# Fitting a nanobody to an archaeal CopG domain protein

A surface that mixes greasy side chains, charged groups and exposed backbone poses a difficult chemical problem. A binder gains by covering the nonpolar parts, but every polar group it strips of water needs a new partner. The target here, an archaeal ribbon-helix-helix protein CopG domain-containing protein, presented such a surface on its helices and a short strand near the end of the chain. Every structure and binding outcome described below was predicted by computer rather than measured.

Target sequence: MRTLKSSGSRFPDMTTAVNLSLDQSLIESIDAALSALGTSTRDSILTNLRKKYSMSLQDIPQRMDEFLQALNRLLGYGARVIEKLVIARLVETHEISLSEARGRSLAEVVYLANMNRTTDDRQLVNSS

Starting nanobody (VHH) sequence: QVQLQESGGGLVQPGGSLRLSCAASGFHFSNSVMSWVRQAPGEGREWVSDILGSGSLTDYADSVKGRFTIARDNVKNTLYLLMDSLKSDDTAVYYCAKELKSLGRRGRVRIASWGQGTQVTVSS

The two are predicted to dock like this:
Amino acid sequence: MRTLKSSGSRFPDMTTAVNLSLDQSLIESIDAALSALGTSTRDSILTNLRKKYSMSLQDIPQRMDEFLQALNRLLGYGARVIEKLVIARLVETHEISLSEARGRSLAEVVYLANMNRTTDDRQLVNSS
Amino acid sequence: QVQLQESGGGLVQPGGSLRLSCAASGFHFSNSVMSWVRQAPGEGREWVSDILGSGSLTDYADSVKGRFTIARDNVKNTLYLLMDSLKSDDTAVYYCAKELKSLGRRGRVRIASWGQGTQVTVSS
Repeated sequence: MRTLKSSGSRFPDMTTAVNLSLDQSLIESIDAALSALGTSTRDSILTNLRKKYSMSLQDIPQRMDEFLQALNRLLGYGARVIEKLVIARLVETHEISLSEARGRSLAEVVYLANMNRTTDDRQLVNSS
Repeated sequence: QVQLQESGGGLVQPGGSLRLSCAASGFHFSNSVMSWVRQAPGEGREWVSDILGSGSLTDYADSVKGRFTIARDNVKNTLYLLMDSLKSDDTAVYYCAKELKSLGRRGRVRIASWGQGTQVTVSS
């Protein structure tokens, strides 16, 4: 998704109520990666996340460390396949460049994606 | 419950060095993004640096880049800040912090828990 305001009387104002975030892109990329292994496999993994870890897809961006641990416990070495598919999706959707993704874990890729988006926004807030 | 305890602050001359430590317990330290935050007298809190749970990636505020080094020891559950070439502007209380999101979040850095702080004073 790109914002173009150069000429556009018909383009939506991207400052309105709905903004896409890295968290949403992660959710979509994870769902796509799981679906790529087949609907039955996706459903089985998501069911185990709910039953064993009390974790839905929507929870994952805030509980990414738990998700990666759960994925490894459920799939063993297969967890790396899912990580690579998620990384590939993030590159395809331009959340991170191919050079930044090469040779890195999903945790590293997400950290770099967060770093690259807003270098001047490091303002502190209390936890809510 | 999260516990964070800083140490290693003190009085040092300009150009000097200090190493801060932070002992962490009550959470999965090796899976959490940890940060150092400082607060100078009469100022707001300023993010200084953070480090990914594995230790493989770090970031720094421009004001400390090249002089400060963040590190972690995931066996001892300890976070470090190695401060070199200290200036009077570095005088502050330094806090160890656990970031709310385990993989970091840009924009507004949200802190889940804070330590008590350790005073660093740079003066002649």

Residues are numbered sequentially along each chain, without an antibody numbering scheme. Of the nanobody's three binding loops, CDR1 initially touched target Asp65, CDR2 gathered around target Tyr111, and CDR3 both reached the helices and paired with the strand. Each variant was made from, and compared with, the best design up to that point, called the parent sequence. All edits are in the binder.

## 1. D50L

Asp50 in CDR2 lay against target Tyr111 and formed a hydrogen bond with it. D50L made predicted binding weaker and was not kept.

The variant could not be placed reliably on the target. Leucine is close to aspartate in size, but its side chain cannot form hydrogen bonds, so the edit may have deprived the tyrosine of a polar partner.

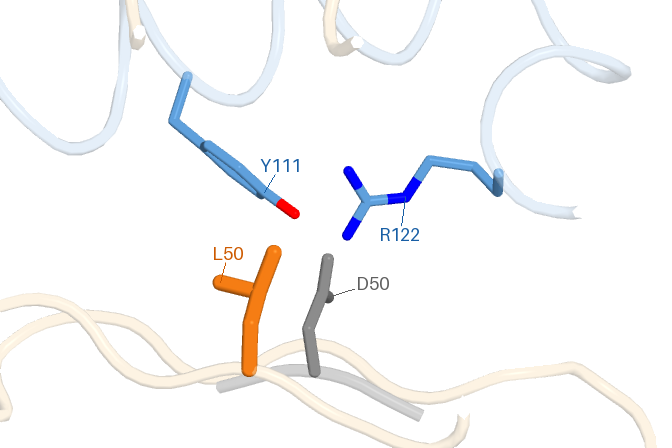
D50L is shown with target Tyr111 and Arg122, with the old side chain in gray, the new one in orange and target residues in blue. Each close-up shows one of several predicted models, with close polar atoms joined by dashes; a bond that most other predictions lack is treated as absent in the text.

## 2. N31F

Asn31 in CDR1 rested against target Asp65. When introduced into this binder, N31F had no clear effect on predicted binding, and the parent sequence stayed as it was.

The new ring contacted target Leu68 and Gln69. Elsewhere, binder Asp50 gained a salt bridge to target Arg122, and binder Lys101 met target Met64. These contacts do not explain why the variant fared no better.

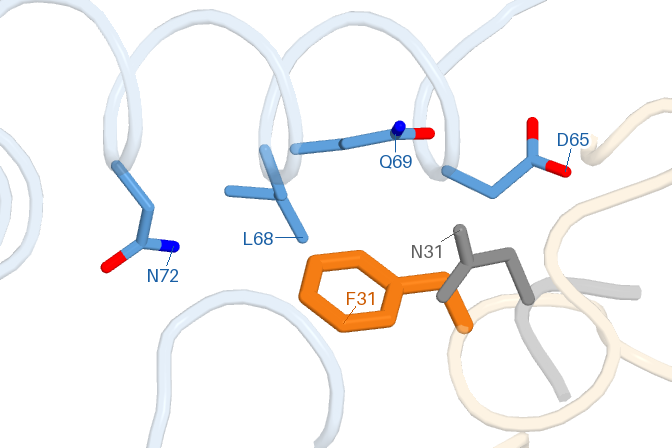
N31F is shown with target Asp65, Leu68, Gln69 and Asn72.

## 3. I111Q

Ile111 in CDR3 leaned on target Leu124 while its backbone formed hydrogen bonds with those of target Val125 and Ser127. After I111Q, the binder was predicted to hold the target more loosely than the parent sequence did, and the edit was dropped.

No dependable bound arrangement emerged. Glutamine offers the same backbone groups, but isoleucine is nonpolar and its branched shape favors extended strands. Losing either property could have loosened the pairing.

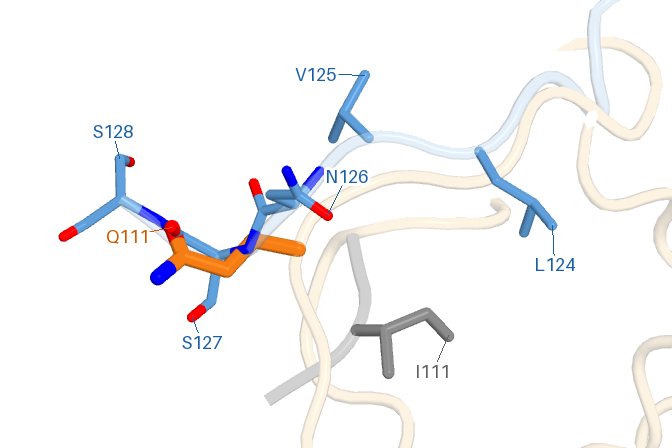
I111Q is overlaid on the parent sequence's pose, beside target residues Leu124 through Ser128.

## 4. K101F

Lys101 in CDR3 formed a salt bridge with target Asp23. The K101F form of the binder was predicted to grip the target more tightly, and it became the parent sequence.

Phe101 nestled among target Met64, Asp65, Ala107, Val110 and Tyr111, and its backbone formed a hydrogen bond with that of Met64. Next door, binder Ser102 gained contacts with target Gln62 and Asn114, and binder Leu103 made a backbone hydrogen bond to target Pro61. Binder Asn31 eased away from target Asp65, and binder Ile111 lost its backbone bond to target Ser127.

A salt bridge often yields little net energy, because both charges must give up water to form it. Burying a ring in a largely nonpolar patch probably paid better and may have helped seat the loop.

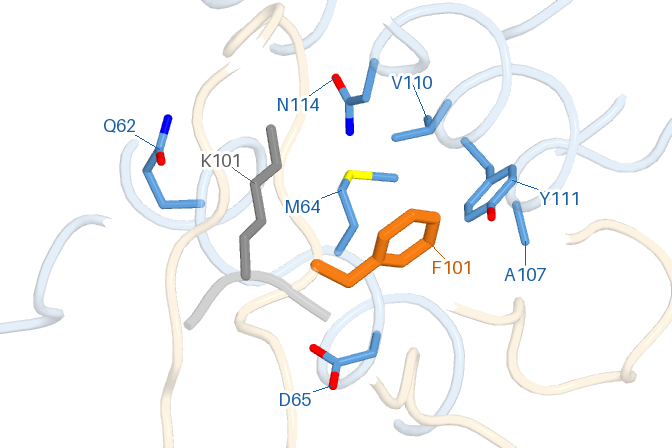
K101F is shown among target Gln62, Met64, Asp65, Ala107, Val110, Tyr111 and Asn114.

## 5. R105Y+G107E

In CDR3, Arg105 touched target Asn19, and Gly107 shared a backbone hydrogen bond with target Gln123. Next to the parent sequence, the R105Y+G107E variant was predicted to bind far worse, so neither edit was kept.

Its position on the target was uncertain. The pair removed a positive charge, added a negative one and gave up glycine's backbone freedom. Any of these might have disturbed the loop, and the edits' effects cannot be separated.

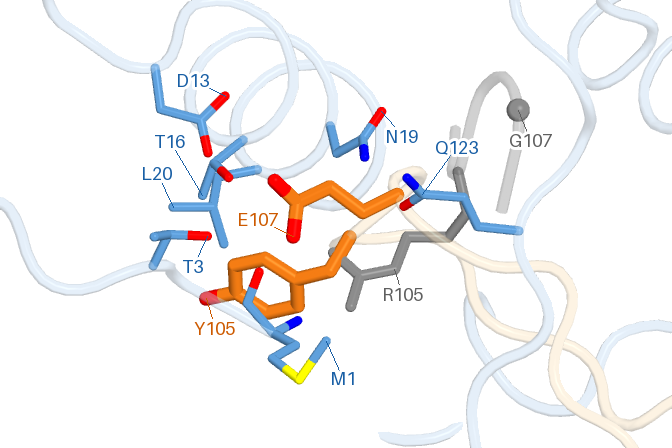
R105Y+G107E is overlaid on the parent sequence's pose, with target residues including Thr16, Asn19, Leu20 and Gln123.

## 6. V33M+K98H

Val33 in CDR1 grazed target Tyr111, while Lys98 in CDR3 formed a salt bridge with target Asp65. V33M+K98H made computed binding much weaker and was set aside.

The prediction gave no trustworthy contacts. Histidine is shorter than lysine and mostly uncharged at neutral pH, so it probably could not sustain the salt bridge. The longer methionine may also have crowded the tyrosine, and either edit could have been responsible.

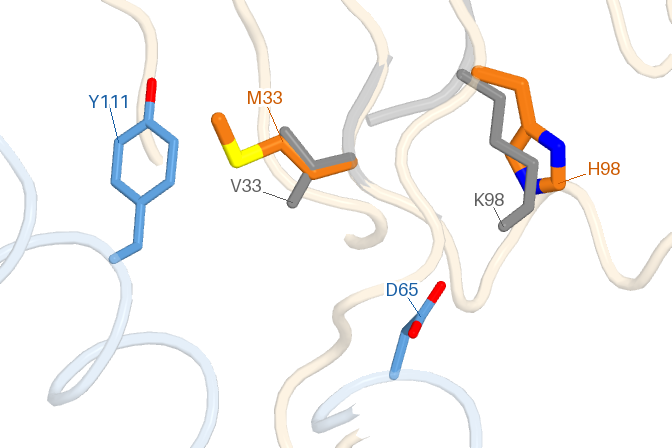
V33M+K98H is overlaid on the parent sequence's pose, near target Asp65 and Tyr111.

## 7. D50L

With Phe101 now in the binder, Asp50 lay against target Tyr111 and made hydrogen bonds to it, including through backbone. Introduced into this parent sequence, D50L severely impaired predicted binding and was discarded.

No reliable complex was obtained. Leucine had now fared poorly in both backgrounds, which suggests that this position needed aspartate's polar chemistry as well as its bulk.

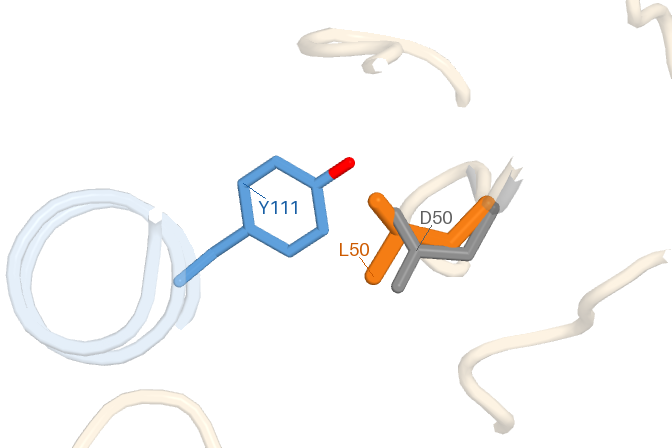
D50L is overlaid on the parent sequence's pose, next to target Tyr111.

## 8. A112K

Ala112 in CDR3 had no consistent contact with the target. After A112K, the binder was expected to hold on far more loosely than the parent sequence, so alanine stayed.

The variant had no well-defined placement, and the contacts do not explain the loss. One possibility is that a long, charged side chain disturbed the base of the loop.

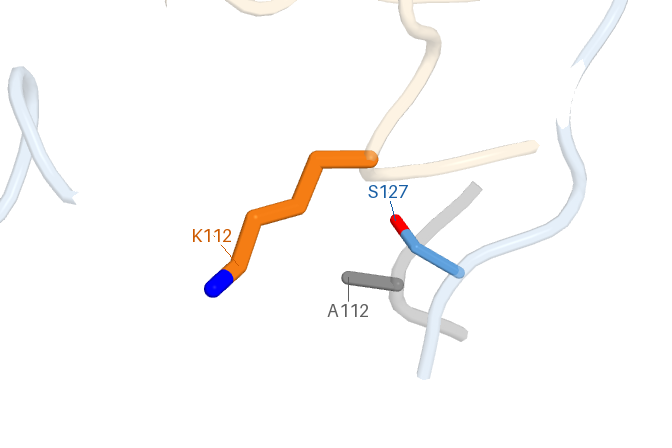
A112K is shown with target Ser127.

## 9. T58L

Thr58 in CDR2 only brushed target Tyr111 and Met115. The T58L form was predicted to grip the target much less tightly and was not carried forward.

Its binding geometry remained unresolved. Such light contacts hardly account for so large an effect, but threonine may have supported the backbone shape that presented binder Leu57 and Asp59 to the target.

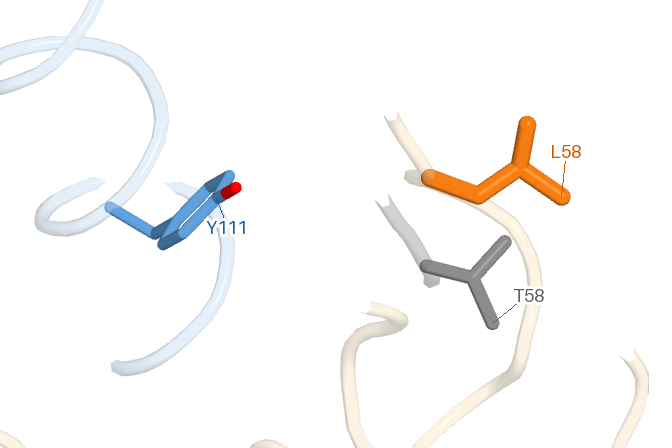
T58L is shown with target Tyr111.

## 10. N31F

In the current parent sequence, binder Asn31 made only glancing contact with target Asp65 and Gln69. Next to that parent, the N31F variant was predicted to bind better, and it became the new parent sequence.

Phe31 lay across target Leu68, Gln69 and Asn72, plausibly covering helix surface that asparagine could not reach. The same edit had been neutral in variant 2, which differed only in lacking K101F. Its benefit therefore depended on that edit, perhaps because the reseated CDR3 changed how CDR1 met the helix.

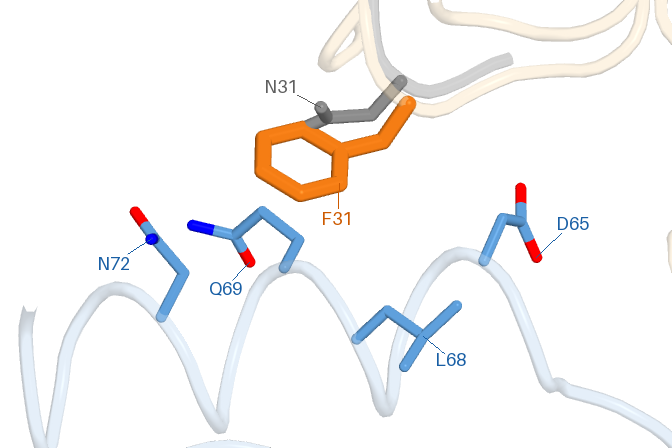
N31F is shown beside target Asp65, Leu68, Gln69 and Asn72.

## 11. F101I

Binder Phe101 contacted target Met64, Asp65, Ala107, Val110 and Tyr111, with a backbone hydrogen bond to Met64. F101I made modelled binding far weaker, and phenylalanine was retained.

Ile101 reached only target Val110. Binder Ser102 also lost its packing against target Gln62, and binder Leu103 its backbone bond to target Pro61. Being hydrophobic was apparently not enough: the patch seemed to need the reach and flat face of the ring.

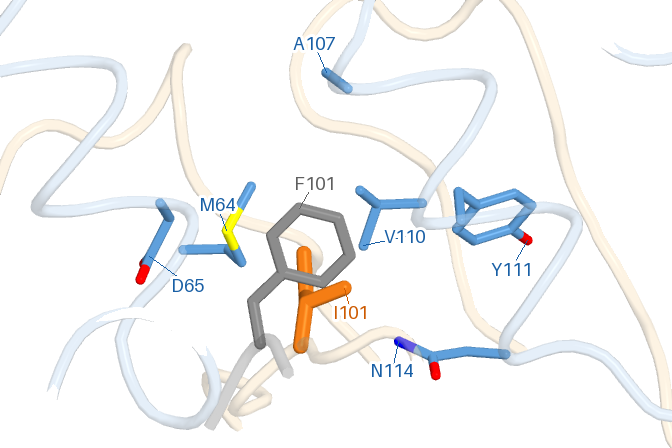
F101I is shown among target Met64, Asp65, Ala107, Val110, Tyr111 and Asn114.

## 12. S32R+D59I

Ser32 in CDR1 lightly touched target Asp65. Asp59 in CDR2 made a salt bridge with target Arg122, lay against target Met115 and had a backbone hydrogen bond with target Tyr111. Introduced together, S32R+D59I greatly impaired predicted binding, and both edits were dropped.

The variant could not be positioned with confidence. Isoleucine cannot form the salt bridge, and arginine may have been too bulky for the serine's place, but neither edit was tested alone.

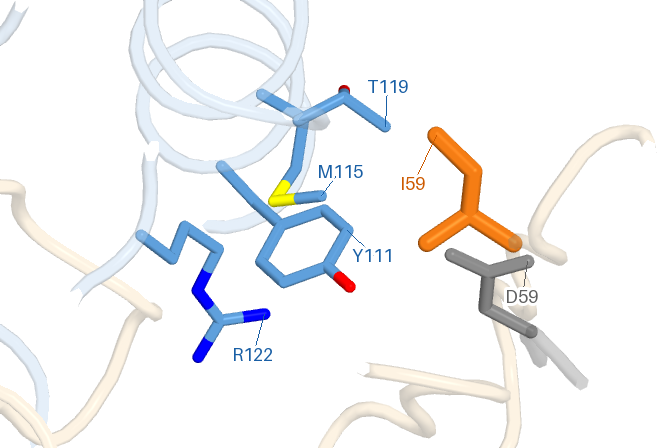
The D59I edit is shown with target Tyr111, Met115, Thr119 and Arg122.

## 13. L57K

Leu57 in CDR2 sat against target Glu108, Tyr111 and Leu112. After L57K, the binder was predicted to hold the target far more loosely than the parent sequence did, so the edit was discarded.

No credible bound pose was found. Although lysine might in principle pair with the nearby glutamate, the result suggests that close nonpolar packing on this helix mattered more.

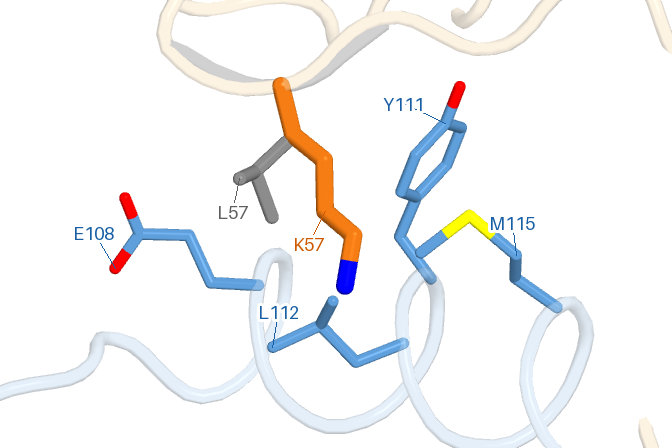
L57K is overlaid on the parent sequence's pose, with target Glu108, Tyr111, Leu112 and Met115.

## 14. F31T

Binder Phe31 covered target Leu68, Gln69 and Asn72. The F31T form gripped the target less tightly in the prediction, and the parent sequence was unchanged.

Thr31 merely skimmed target Asp65 and Gln69, much as asparagine had. This supports the idea that a small polar side chain left useful surface uncovered.

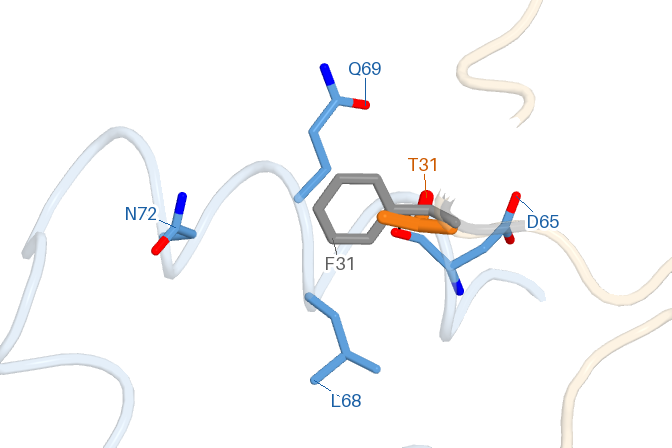
F31T is shown with target Asp65, Leu68, Gln69 and Asn72.

## 15. L57Y

This edit put tyrosine in place of binder Leu57, which contacted target Glu108, Tyr111 and Leu112. Next to the parent sequence, the L57Y variant was computed to bind far worse, and leucine stayed.

The new contacts could not be established. With both lysine and tyrosine disfavored, the position probably required a compact, nonpolar side chain.

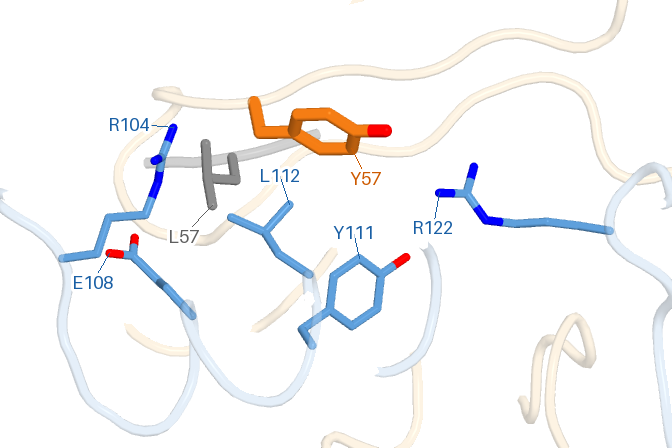
L57Y is shown with target Arg104, Glu108, Tyr111, Leu112 and Arg122.

## 16. L103F+G107N

In CDR3, Leu103 touched target Leu26 and Val110 and shared a backbone hydrogen bond with target Pro61, while Gly107 shared one with target Gln123. L103F+G107N made predicted binding stronger, and both edits entered the parent sequence.

Phe103 kept the leucine's contacts and also reached target Leu22, Met64 and Leu90. Binder Asn107 rested against target Asp121, and binder Ser102 gained a hydrogen bond to target Gln62. Better filling of a hydrophobic pocket is an attractive explanation, but the gain cannot be assigned to either edit alone.

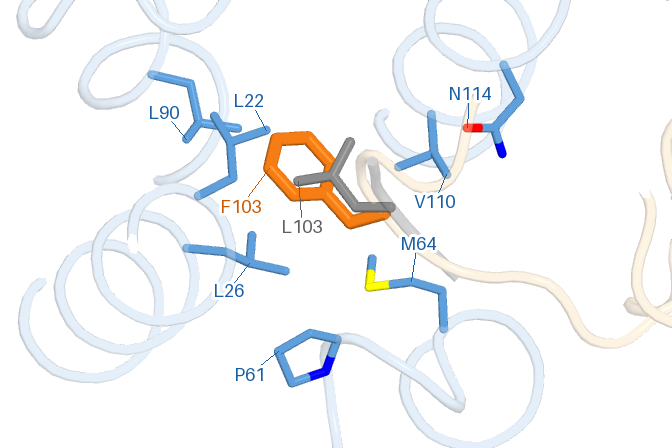
The L103F edit is shown among target Leu22, Leu26, Pro61, Met64, Leu90, Val110 and Asn114.

## 17. F31S+D59M

Binder Phe31 lay on target Leu68, Gln69 and Asn72, while binder Asp59 engaged target Tyr111, Met115 and Arg122. When introduced into this binder, F31S+D59M sharply impaired modelled binding, and neither edit was kept.

Ser31 scarcely reached target Asp65 and Gln69, and Met59 leaned on target Tyr111 with no salt bridge. Binder Asp50 lost its backbone hydrogen bond with target Tyr111, and binder Ser102 its hydrogen bond to target Gln62, although binder Phe103 gained packing against target Pro61. Variant 14 suggests that losing the ring contributed, and losing the charge pair may have added to the cost.

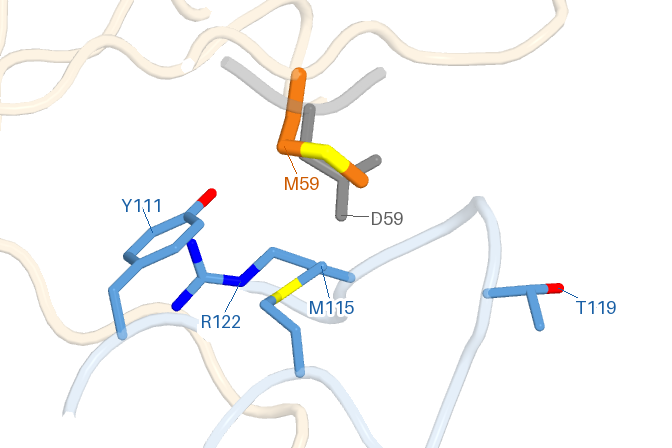
The D59M edit is shown with target Tyr111, Met115, Thr119 and Arg122.

## 18. L52I

Leu52 in CDR2 contacted target Ala107, Glu108 and Tyr111. After L52I, the binder was predicted to hold on about as tightly as the parent sequence, which was retained.

Ile52 touched the same target residues, so this spot apparently tolerated different branching in a nonpolar side chain of the same size.

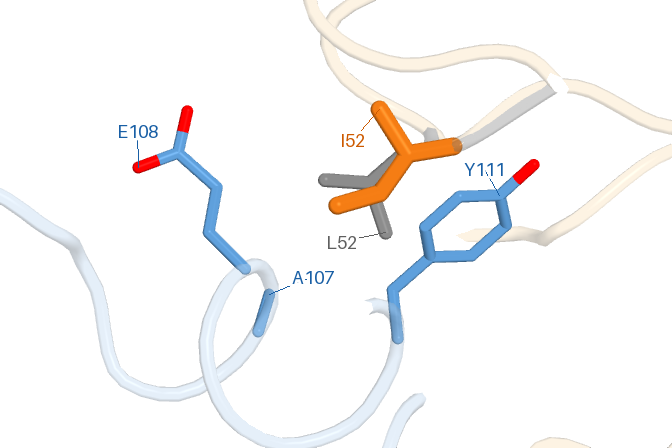
L52I is shown with target Ala107, Glu108 and Tyr111.

## The resulting design

The best design was variant 16, which carried N31F+K101F+L103F+G107N and was predicted to bind far better than the starting nanobody.

Final sequence: QVQLQESGGGLVQPGGSLRLSCAASGFHFSFSVMSWVRQAPGEGREWVSDILGSGSLTDYADSVKGRFTIARDNVKNTLYLLMDSLKSDDTAVYYCAKELFSFGRRNRVRIASWGQGTQVTVSS

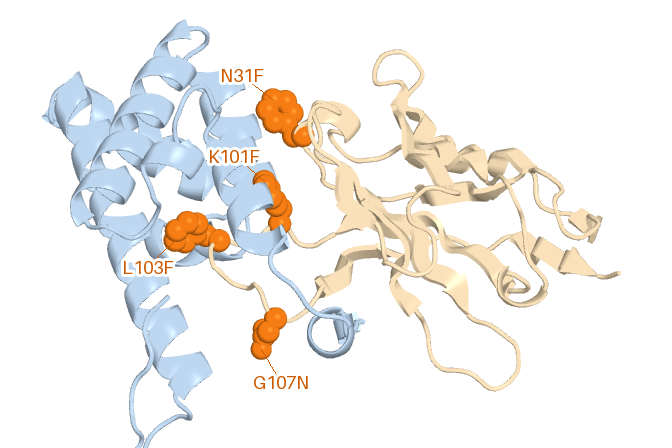
The whole final complex is shown with the target in pale blue, the binder in pale orange and the side chains that differ from the start as orange spheres.

## What this target wants from a binder

The predictions favored aromatic side chains at particular places on the helices. The clearest case was binder Phe101, against target Met64, Val110 and Tyr111, where isoleucine was a poor substitute. Once that ring was present, binder Phe31 near target Leu68 outperformed small polar residues. Binder Phe103, in the pocket lined by target Leu22, Leu26 and Leu90, was favored together with binder Asn107.

Around target Tyr111, the predictions favored keeping CDR2's mixed chemistry: Asp50 for hydrogen bonding, Asp59 opposite target Arg122, leucine at 57, and leucine or isoleucine at 52. The confidently modelled final interface also retained the salt bridges from binder Lys98 to target Asp65 and from binder Arg105 to target Asp23. Along the target's strand, binder Val109 and Ile111 supplied backbone pairing and joined framework Val37 and Trp47 around target Leu124.

The predictions disfavored replacing the CDR2 aspartates with nonpolar residues, although position 59 was only changed alongside other edits. They also argued against lysine or tyrosine at binder position 57, glutamine at 111, and the pairs R105Y+G107E and V33M+K98H. Finally, they favored keeping binder Thr58 and Ala112, a reminder that a residue with little target contact is not necessarily free to change.